# Mutating a minibinder against a BACON domain-containing protein

The target is a BACON domain-containing protein: MMKNMYRNDEALTIRLKMPGTGKTVTSAPIHIGQKGGIDSAVISLKHEELPALAAGKTMTLTVESSEDGDAWTELDSPKLVATGGESNGSGSGEVFMRVPLEAGPWLRLKIAAETSAGDSTAQEAVLAVKV

The starting minibinder: SRFSPAFRREIAKLLPEIREQSDLSDAEIDRIEYFVEGNYLVAEVRVGKSRLRFADPLKHPVDPYQ

Predicted starting complex, target first:
């Protein structure tokens, strides 16, 4: 379907299990280089099919950025929001995006599950960055 | 579609990149929906149960319809 934009040896990849209902998780940080040198970097963010995602409930995947690896802010970027269908959970989702110019050199994945969202903890999301 | 000329120009820049980076069929490309979200031009298409997005930052605010 899509070419794998992060298959070279320089790709930085983090996997993160989906959180339990009503919980938020964050990944380990990844360092993507100096701020002035990352204007060509590409983010790939994806999640598996989520068959147990409860009808009308959401999983929200966002990317956070940090200047120092400690203080984090959300990027002004499109999110992935998976929403449970009435009977079939959610299909997979994927976004490719250029890293915003304002991003700091540290990135991490954050996933938040709405309350009563069902148990998607068997599935994962992946954040990959190619610099 | 009633997309503004400025928005059409941004789409025209993004679409070749989508074709180069993906193996979407012509039918799937024809189904791409374009919109602005935050500072981004977003192209989104559903392929089977999956949802695929390409997002590219806009250097200037662009009204999709004006």
């Amino acid at each position: 379907m899509m070419k794998n934009m992060y298959r070279n040896d320089e790709a930085l990849t983090i996997r993160l299990k989906m959180p339990g209902t009503g919980k938020t998780v964050t990944s380990a940080p990844i360092h993507i280089g100096q701020k002035g040198g990352i204007d060509s970097a590409v983010i790939s963010l994806k999640h598996e099919e989520l068959p147990a995602l409860a009808a009308g409930k959401t999983m929200t995947l966002t990317v956070e950025s940090s200047e120092d690896g400690d203080a984090w802010t959300e990027l002004d970027s499109p999110k992935l929001v998976a929403t449970g269908g009435e009977s079939n959970g959610s299909g997979s989702g994927e976004v490719f995006m250029r890293v915003p110019l304002e991003a700091g050199p540290w990135l991490r994945l954050k996933i938040a599950a709405e309350t009563s969202a069902g148990d998607s903890t068997a599935q994962e999301a992946v954040l990959a960055v190619k610099v | 579609s009633r997309f503004s000329p400025a928005f059409r120009r941004e789409i025209a820049k993004l679409l070749p990149e989508i074709r180069e980076q993906s193996d979407l069929s012509d039918a799937e490309i024809d189904r791409i929906e374009y919109f602005v979200e935050g500072n981004y031009l977003v192209a989104e298409v559903r392929v089977g149960k999956s949802r695929l997005r390409f997002a590219d930052p806009l250097k200037h605010p662009v009204d999709p319809y004006q």

All structures and binding effects described here, however plausible, are computed predictions rather than measurements.

## Trial 1: Q21S

With Q21S installed, the binder is predicted to be inferior to the starting design, which remains the current lead. Gln21, in the binder's first helix, rests against target Met5 and shares a backbone hydrogen bond with target Lys3. Serine may be too short to keep that packing, but the variant cannot be placed reliably.

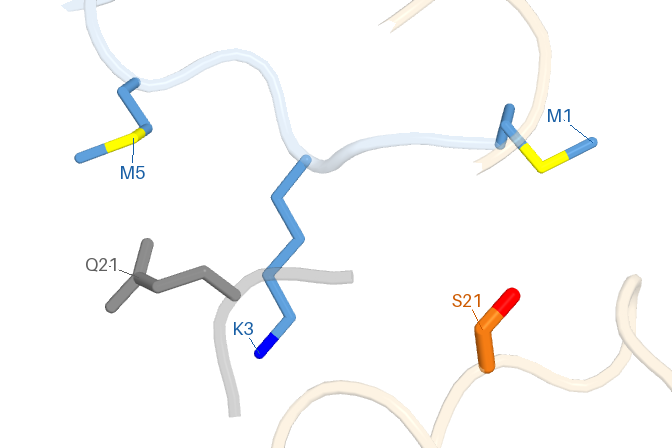
Q21S laid onto the earlier pose near target Met1, Lys3 and Met5, with the old side chain gray, the new one orange and target residues blue. The close-ups each come from a single predicted structure, whose polar contacts are dashed; the text goes by what most predictions agree on, which may be fewer bonds.

## Trial 2: K49Q+R51H

Under K49Q+R51H, the modelled interface becomes neither clearly stronger nor weaker, so neither mutation is kept. At binder loop position 49, lysine and glutamine both merely graze the target. In the binder's third strand, His51 loses arginine's hydrogen bond to target Val81 but preserves backbone pairing with target Ser92 and Glu94, which may matter more.

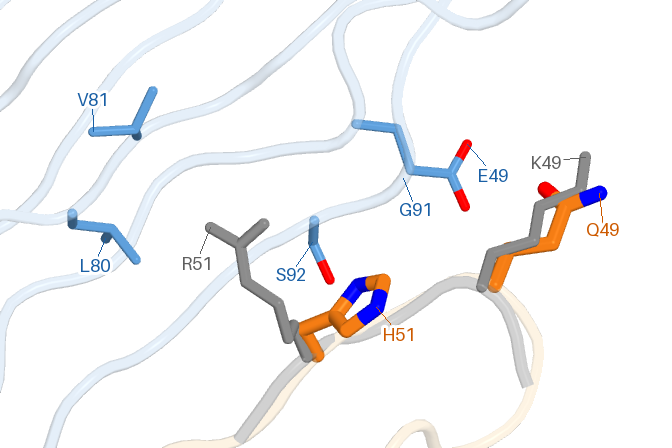
K49Q+R51H beside target Glu49, Val81, Gly91 and Ser92.

## Trial 3: Y40H+F54E

Carrying Y40H+F54E, the computed complex appears far less stable than the current lead and has no dependable pose. Tyr40, in the binder's second strand, covers target Asp76, Ser77, Pro78 and Pro100, while binder Phe54 meets target Met2 and Phe96. Shrinking one ring and replacing the other with a charge probably spoils this packing.

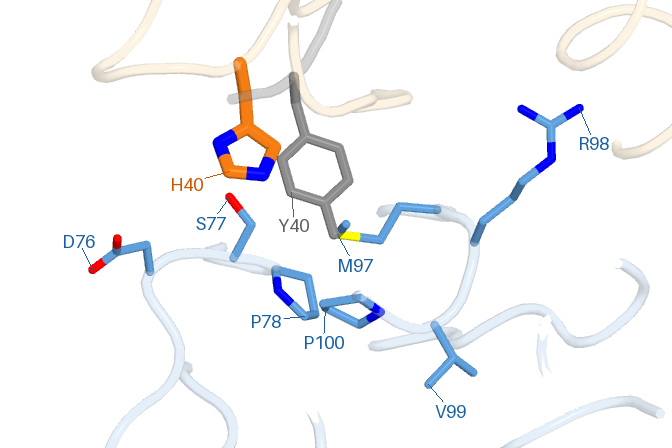
Y40H among target Asp76, Ser77, Pro78 and Pro100.

## Trial 4: L24F+D56R

There is reason to expect that L24F+D56R makes binding much weaker. Binder loop residue Leu24 only brushes target Met1, but binder Asp56 forms a salt bridge with target Arg98. An arginine there would plausibly turn attraction into repulsion, although no trustworthy pose is available to check.

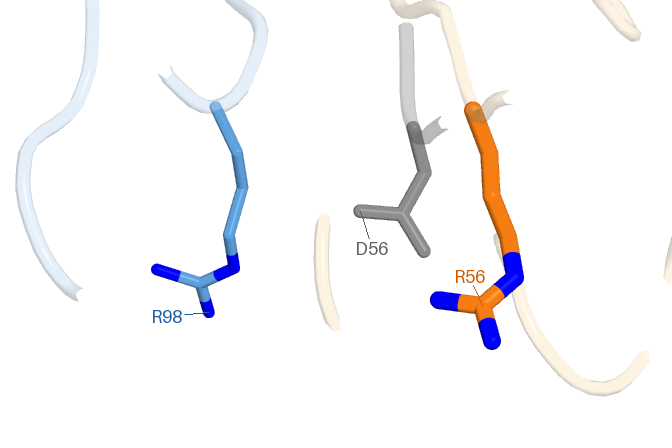
D56R beside target Arg98.

## Trial 5: R51P+F54Y

As a variant of the current lead, R51P+F54Y is a weaker binder in the prediction. Binder Pro51 loses the hydrogen bonds to target Val81 and Ser92; proline lacks a backbone NH and generally suits paired strands poorly. Binder Tyr54 keeps target Phe96 but loses Met2, so either mutation could contribute.

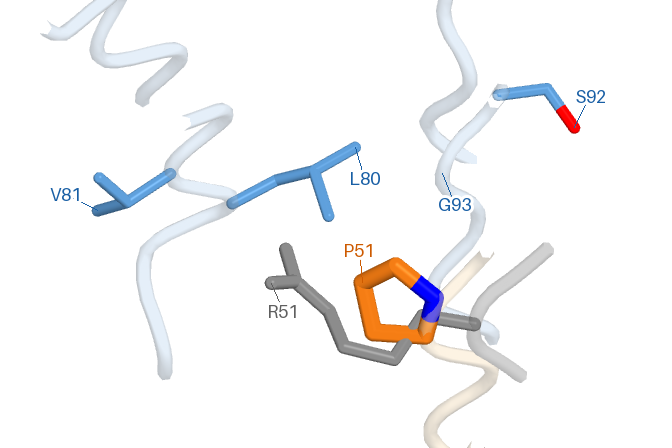
R51P near target Leu80, Val81, Ser92 and Gly93.

## Trial 6: D23L+F54L

Binding-wise, the D23L+F54L variant is predicted to be impaired. Binder loop residue Asp23 lies against and hydrogen-bonds to target Met1, whereas leucine finds no lasting contact. Binder Leu54 hardly reaches target Phe96, suggesting that hydrophobicity alone does not replace the ring.

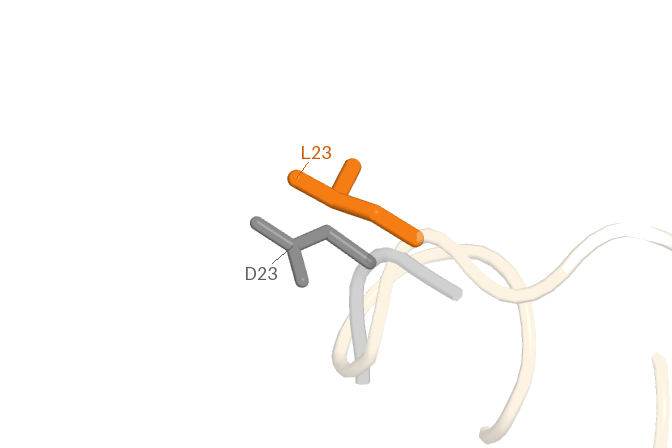
D23L with the old binder laid onto the new pose and no target residue near enough to draw.

## Trial 7: F35R+S50K

With F35R+S50K installed, the binder is predicted to be superior, and it becomes the current lead. Binder Lys50 exchanges serine's hydrogen bond to target Ser92 for packing and a salt bridge with target Glu94. Position 35, in the binder's first strand, makes no steady contact before or after. The charge pair is a plausible contributor, but the pose also shifts, separating binder Gln21 from target Met5 and binder Glu37 from target Pro78.

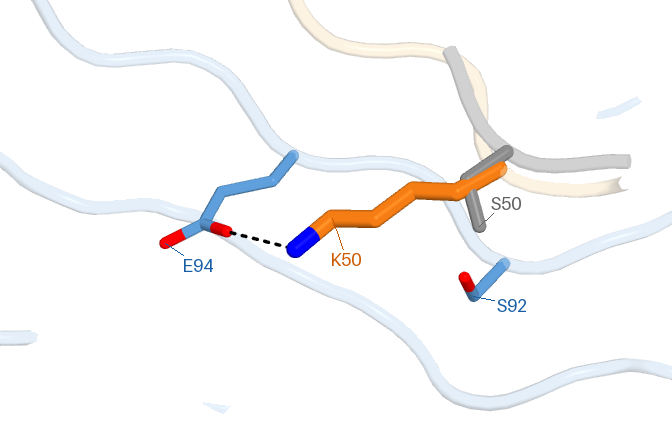
S50K beside target Ser92 and Glu94.

## Trial 8: K49R+P57Y

Under K49R+P57Y, the modelled interface becomes stronger, and both mutations join the current lead. Where lysine only skims the surface, binder Arg49 hydrogen-bonds to target loop residues Asn88 and Gly89 and lies against Asn88 and Gly91. Its guanidinium group is well suited to exposed carbonyls. Binder Tyr57 trades proline's packing against target Arg98 for Pro100, and either change may help.

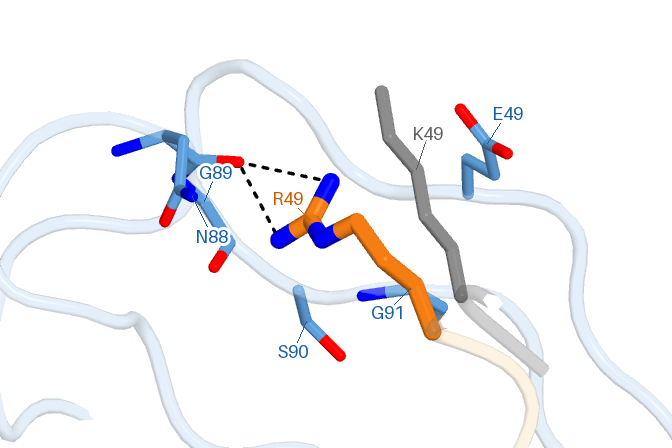
K49R near target Glu49 and Asn88 through Gly91.

## Trial 9: Y40Q+R49H

Carrying Y40Q+R49H, the computed complex appears much less stable than the current lead. Binder Gln40 contacts target Ser77 and Met97 but gives up Pro78 and Pro100, natural partners for an aromatic ring. Binder His49 releases target Asn88, Gly89 and Gly91, making a backbone bond to Ser92 instead. The pose moves, and new contacts elsewhere apparently cannot compensate.

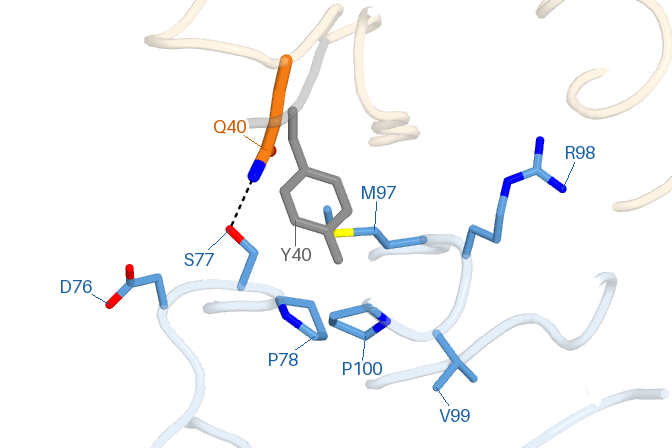
Y40Q among target Ser77, Pro78, Met97 and Pro100.

## Trial 10: D23Q+R49Q

There is reason to expect that D23Q+R49Q weakens binding. Binder position 23 now has no persistent target contact with either side chain. Binder Gln49 loses arginine's hydrogen bonds to target Asn88 and Gly89, which offers the likelier explanation, though it is not tested alone.

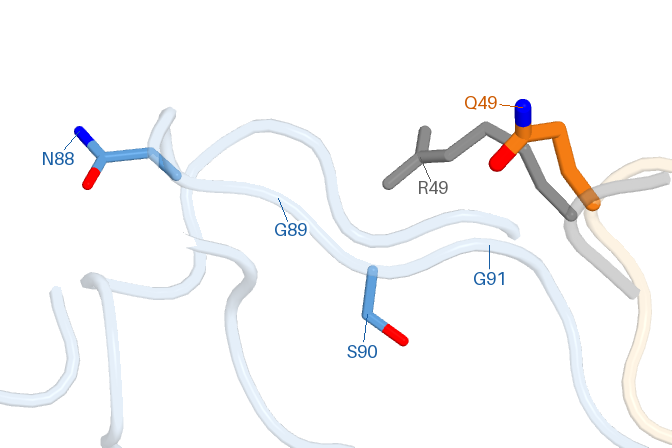
R49Q beside target Asn88 through Gly91.

## Trial 11: R49T+F54L

As a variant of the current lead, R49T+F54L is predicted to bind far more weakly, and its placement is uncertain. Binder Thr49 is probably too short to hold the target's Asn88 loop, while binder Leu54 offers target Phe96 no ring. Separate parts of the interface may thus loosen together.

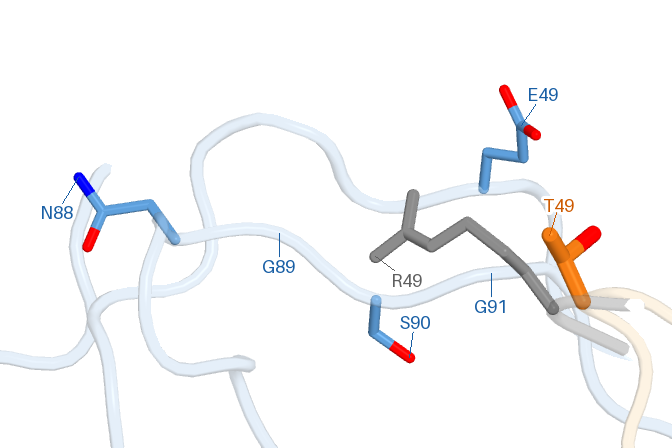
R49T near target Glu49 and Asn88 through Gly91.

## Trial 12: K50S

Binding-wise, the K50S variant is computed to be impaired. Binder Ser50 hydrogen-bonds to target Ser92, but the salt bridge with target Glu94 disappears, and binder Arg49 lets go of target Asn88. This lone reversion isolates the lysine's value, which may include positioning its neighbour.

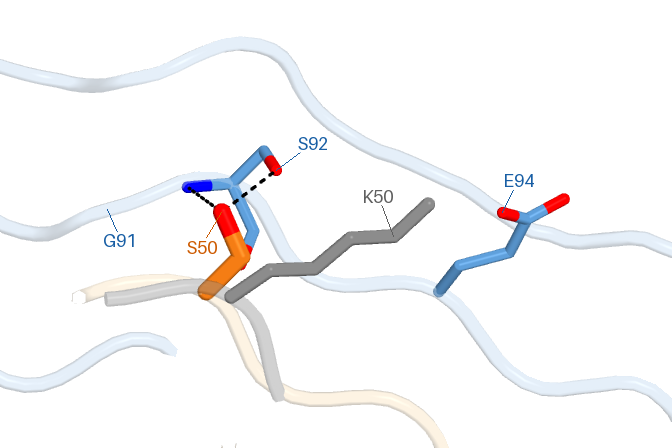
K50S beside target Gly91, Ser92 and Glu94.

## Trial 13: Y40L+L52R

With Y40L+L52R installed, the binder is expected to prove inferior. Binder Leu40 loses tyrosine's packing against target Pro78 and Pro100. Binder Arg52 gains a salt bridge with target Glu94 but abandons leucine's contact with Phe96. In the shifted pose, the added charge pair seems insufficient to repay the lost packing.

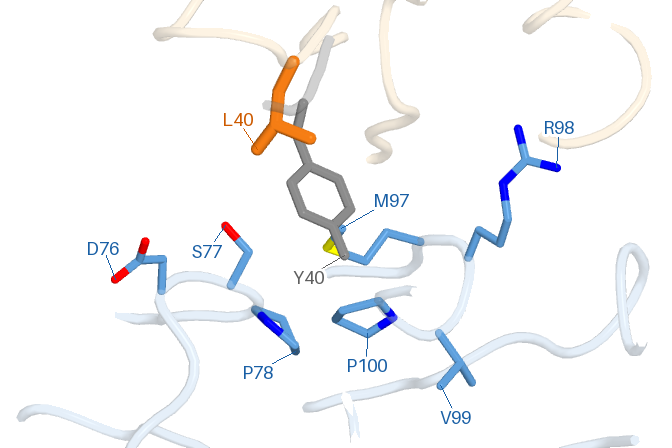
Y40L among target Ser77, Pro78, Met97 and Pro100.

## Trial 14: L52N+A55I

Under L52N+A55I, the predicted interface becomes far weaker. Binder Asn52 loses target Phe96, while binder Ile55 gains target Val95 but loses Pro78 and the backbone bond to Arg98. The binder shifts, and its Tyr40 also leaves target Pro78. A branched side chain may be too bulky where alanine fits, though the polar Asn52 could share the blame.

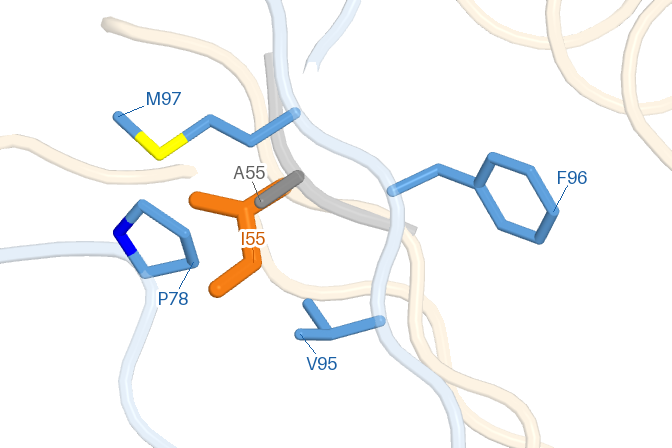
A55I among target Pro78, Val95, Phe96 and Met97.

## Trial 15: E17F

Carrying E17F, the computed complex appears far more stable, and this variant becomes the current lead. Glu17 in the binder's helix, salt-bridged to target Arg98 in the starting design, makes only glancing contacts by this stage. Phenylalanine settles against target Val42, Phe96, Met97 and Arg98, probably burying a largely hydrophobic patch. Nearby, binder Gln21 gains packing with target Phe96 as binder Leu52 loses it.

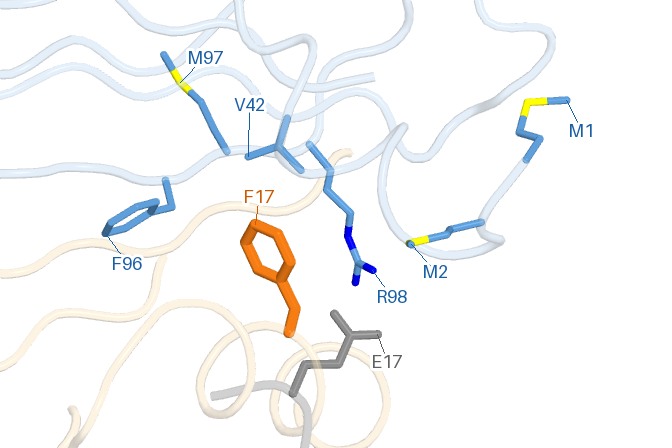
E17F near target Val42, Phe96, Met97 and Arg98.

## Trial 16: L52M

There is reason to expect that L52M leaves binding about the same, so the current lead keeps leucine. Both side chains only brush target Glu94 and Phe96, and exchanging similar hydrophobic residues at so light a contact plausibly matters little.

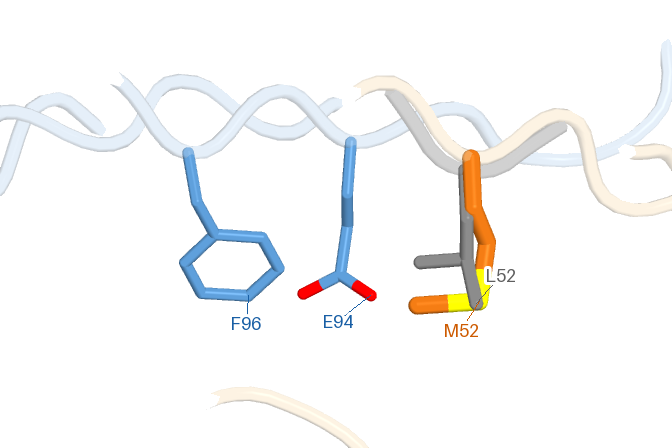
L52M beside target Glu94 and Phe96.

## Trial 17: F17M+K50S

As a variant of the current lead, F17M+K50S is predicted to be a much weaker binder. Binder Met17 retains target Val42 and Arg98 but loses Phe96 and Met97, and binder Ser50 again forfeits the bridge to target Glu94. The drop exceeds that for K50S alone in an earlier background, suggesting that a flexible chain cannot replace the ring.

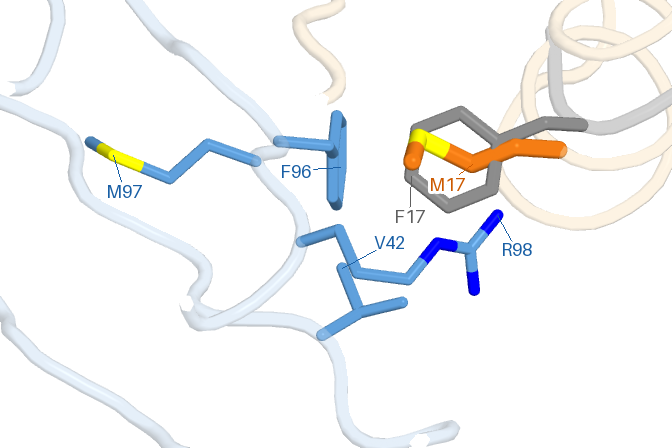
F17M among target Val42, Phe96, Met97 and Arg98.

## What this target wants from a binder

The best design overall carries E17F+F35R+K49R+S50K+P57Y. It has a confidently modelled interface and is predicted to bind far better than the start.

Its sequence: SRFSPAFRREIAKLLPFIREQSDLSDAEIDRIEYRVEGNYLVAEVRVGRKRLRFADYLKHPVDPYQ

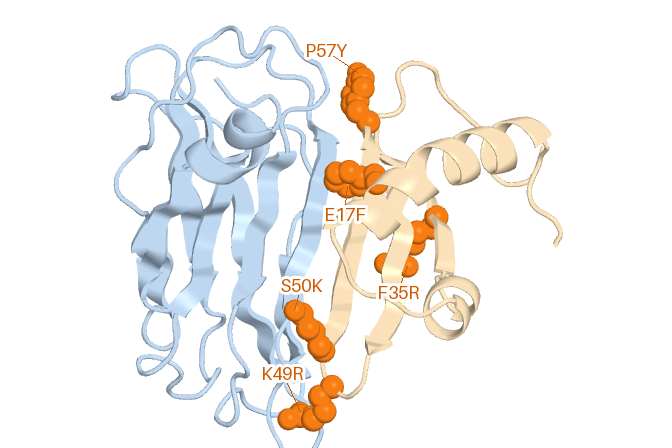
The whole final complex, with the target pale blue, the binder pale orange and side chains that differ from the start as orange spheres.

The predictions favor a binder strand whose backbone, at positions 51, 53, 55 and 57, pairs with target Ser92, Glu94, Phe96 and Arg98. Around it they favor aromatic binder residues: Phe17 on the target's Val42 and Phe96 patch, Tyr40 on target Pro78, Phe54 on target Phe96 and perhaps Tyr57 on target Pro100. Charged binder residues hold the strand's ends, with Arg49 at the target's Asn88 loop, Lys50 at target Glu94 and Asp56 at target Arg98. Among these choices, only Phe17 and Lys50 are supported by single mutations.

The predictions also favor keeping binder Gln21. With the caution that paired mutations require, they argue against proline at binder position 51, polar residues at 52, bulk at 55, positive charge at 56, and smaller or nonaromatic replacements at 40 and 54.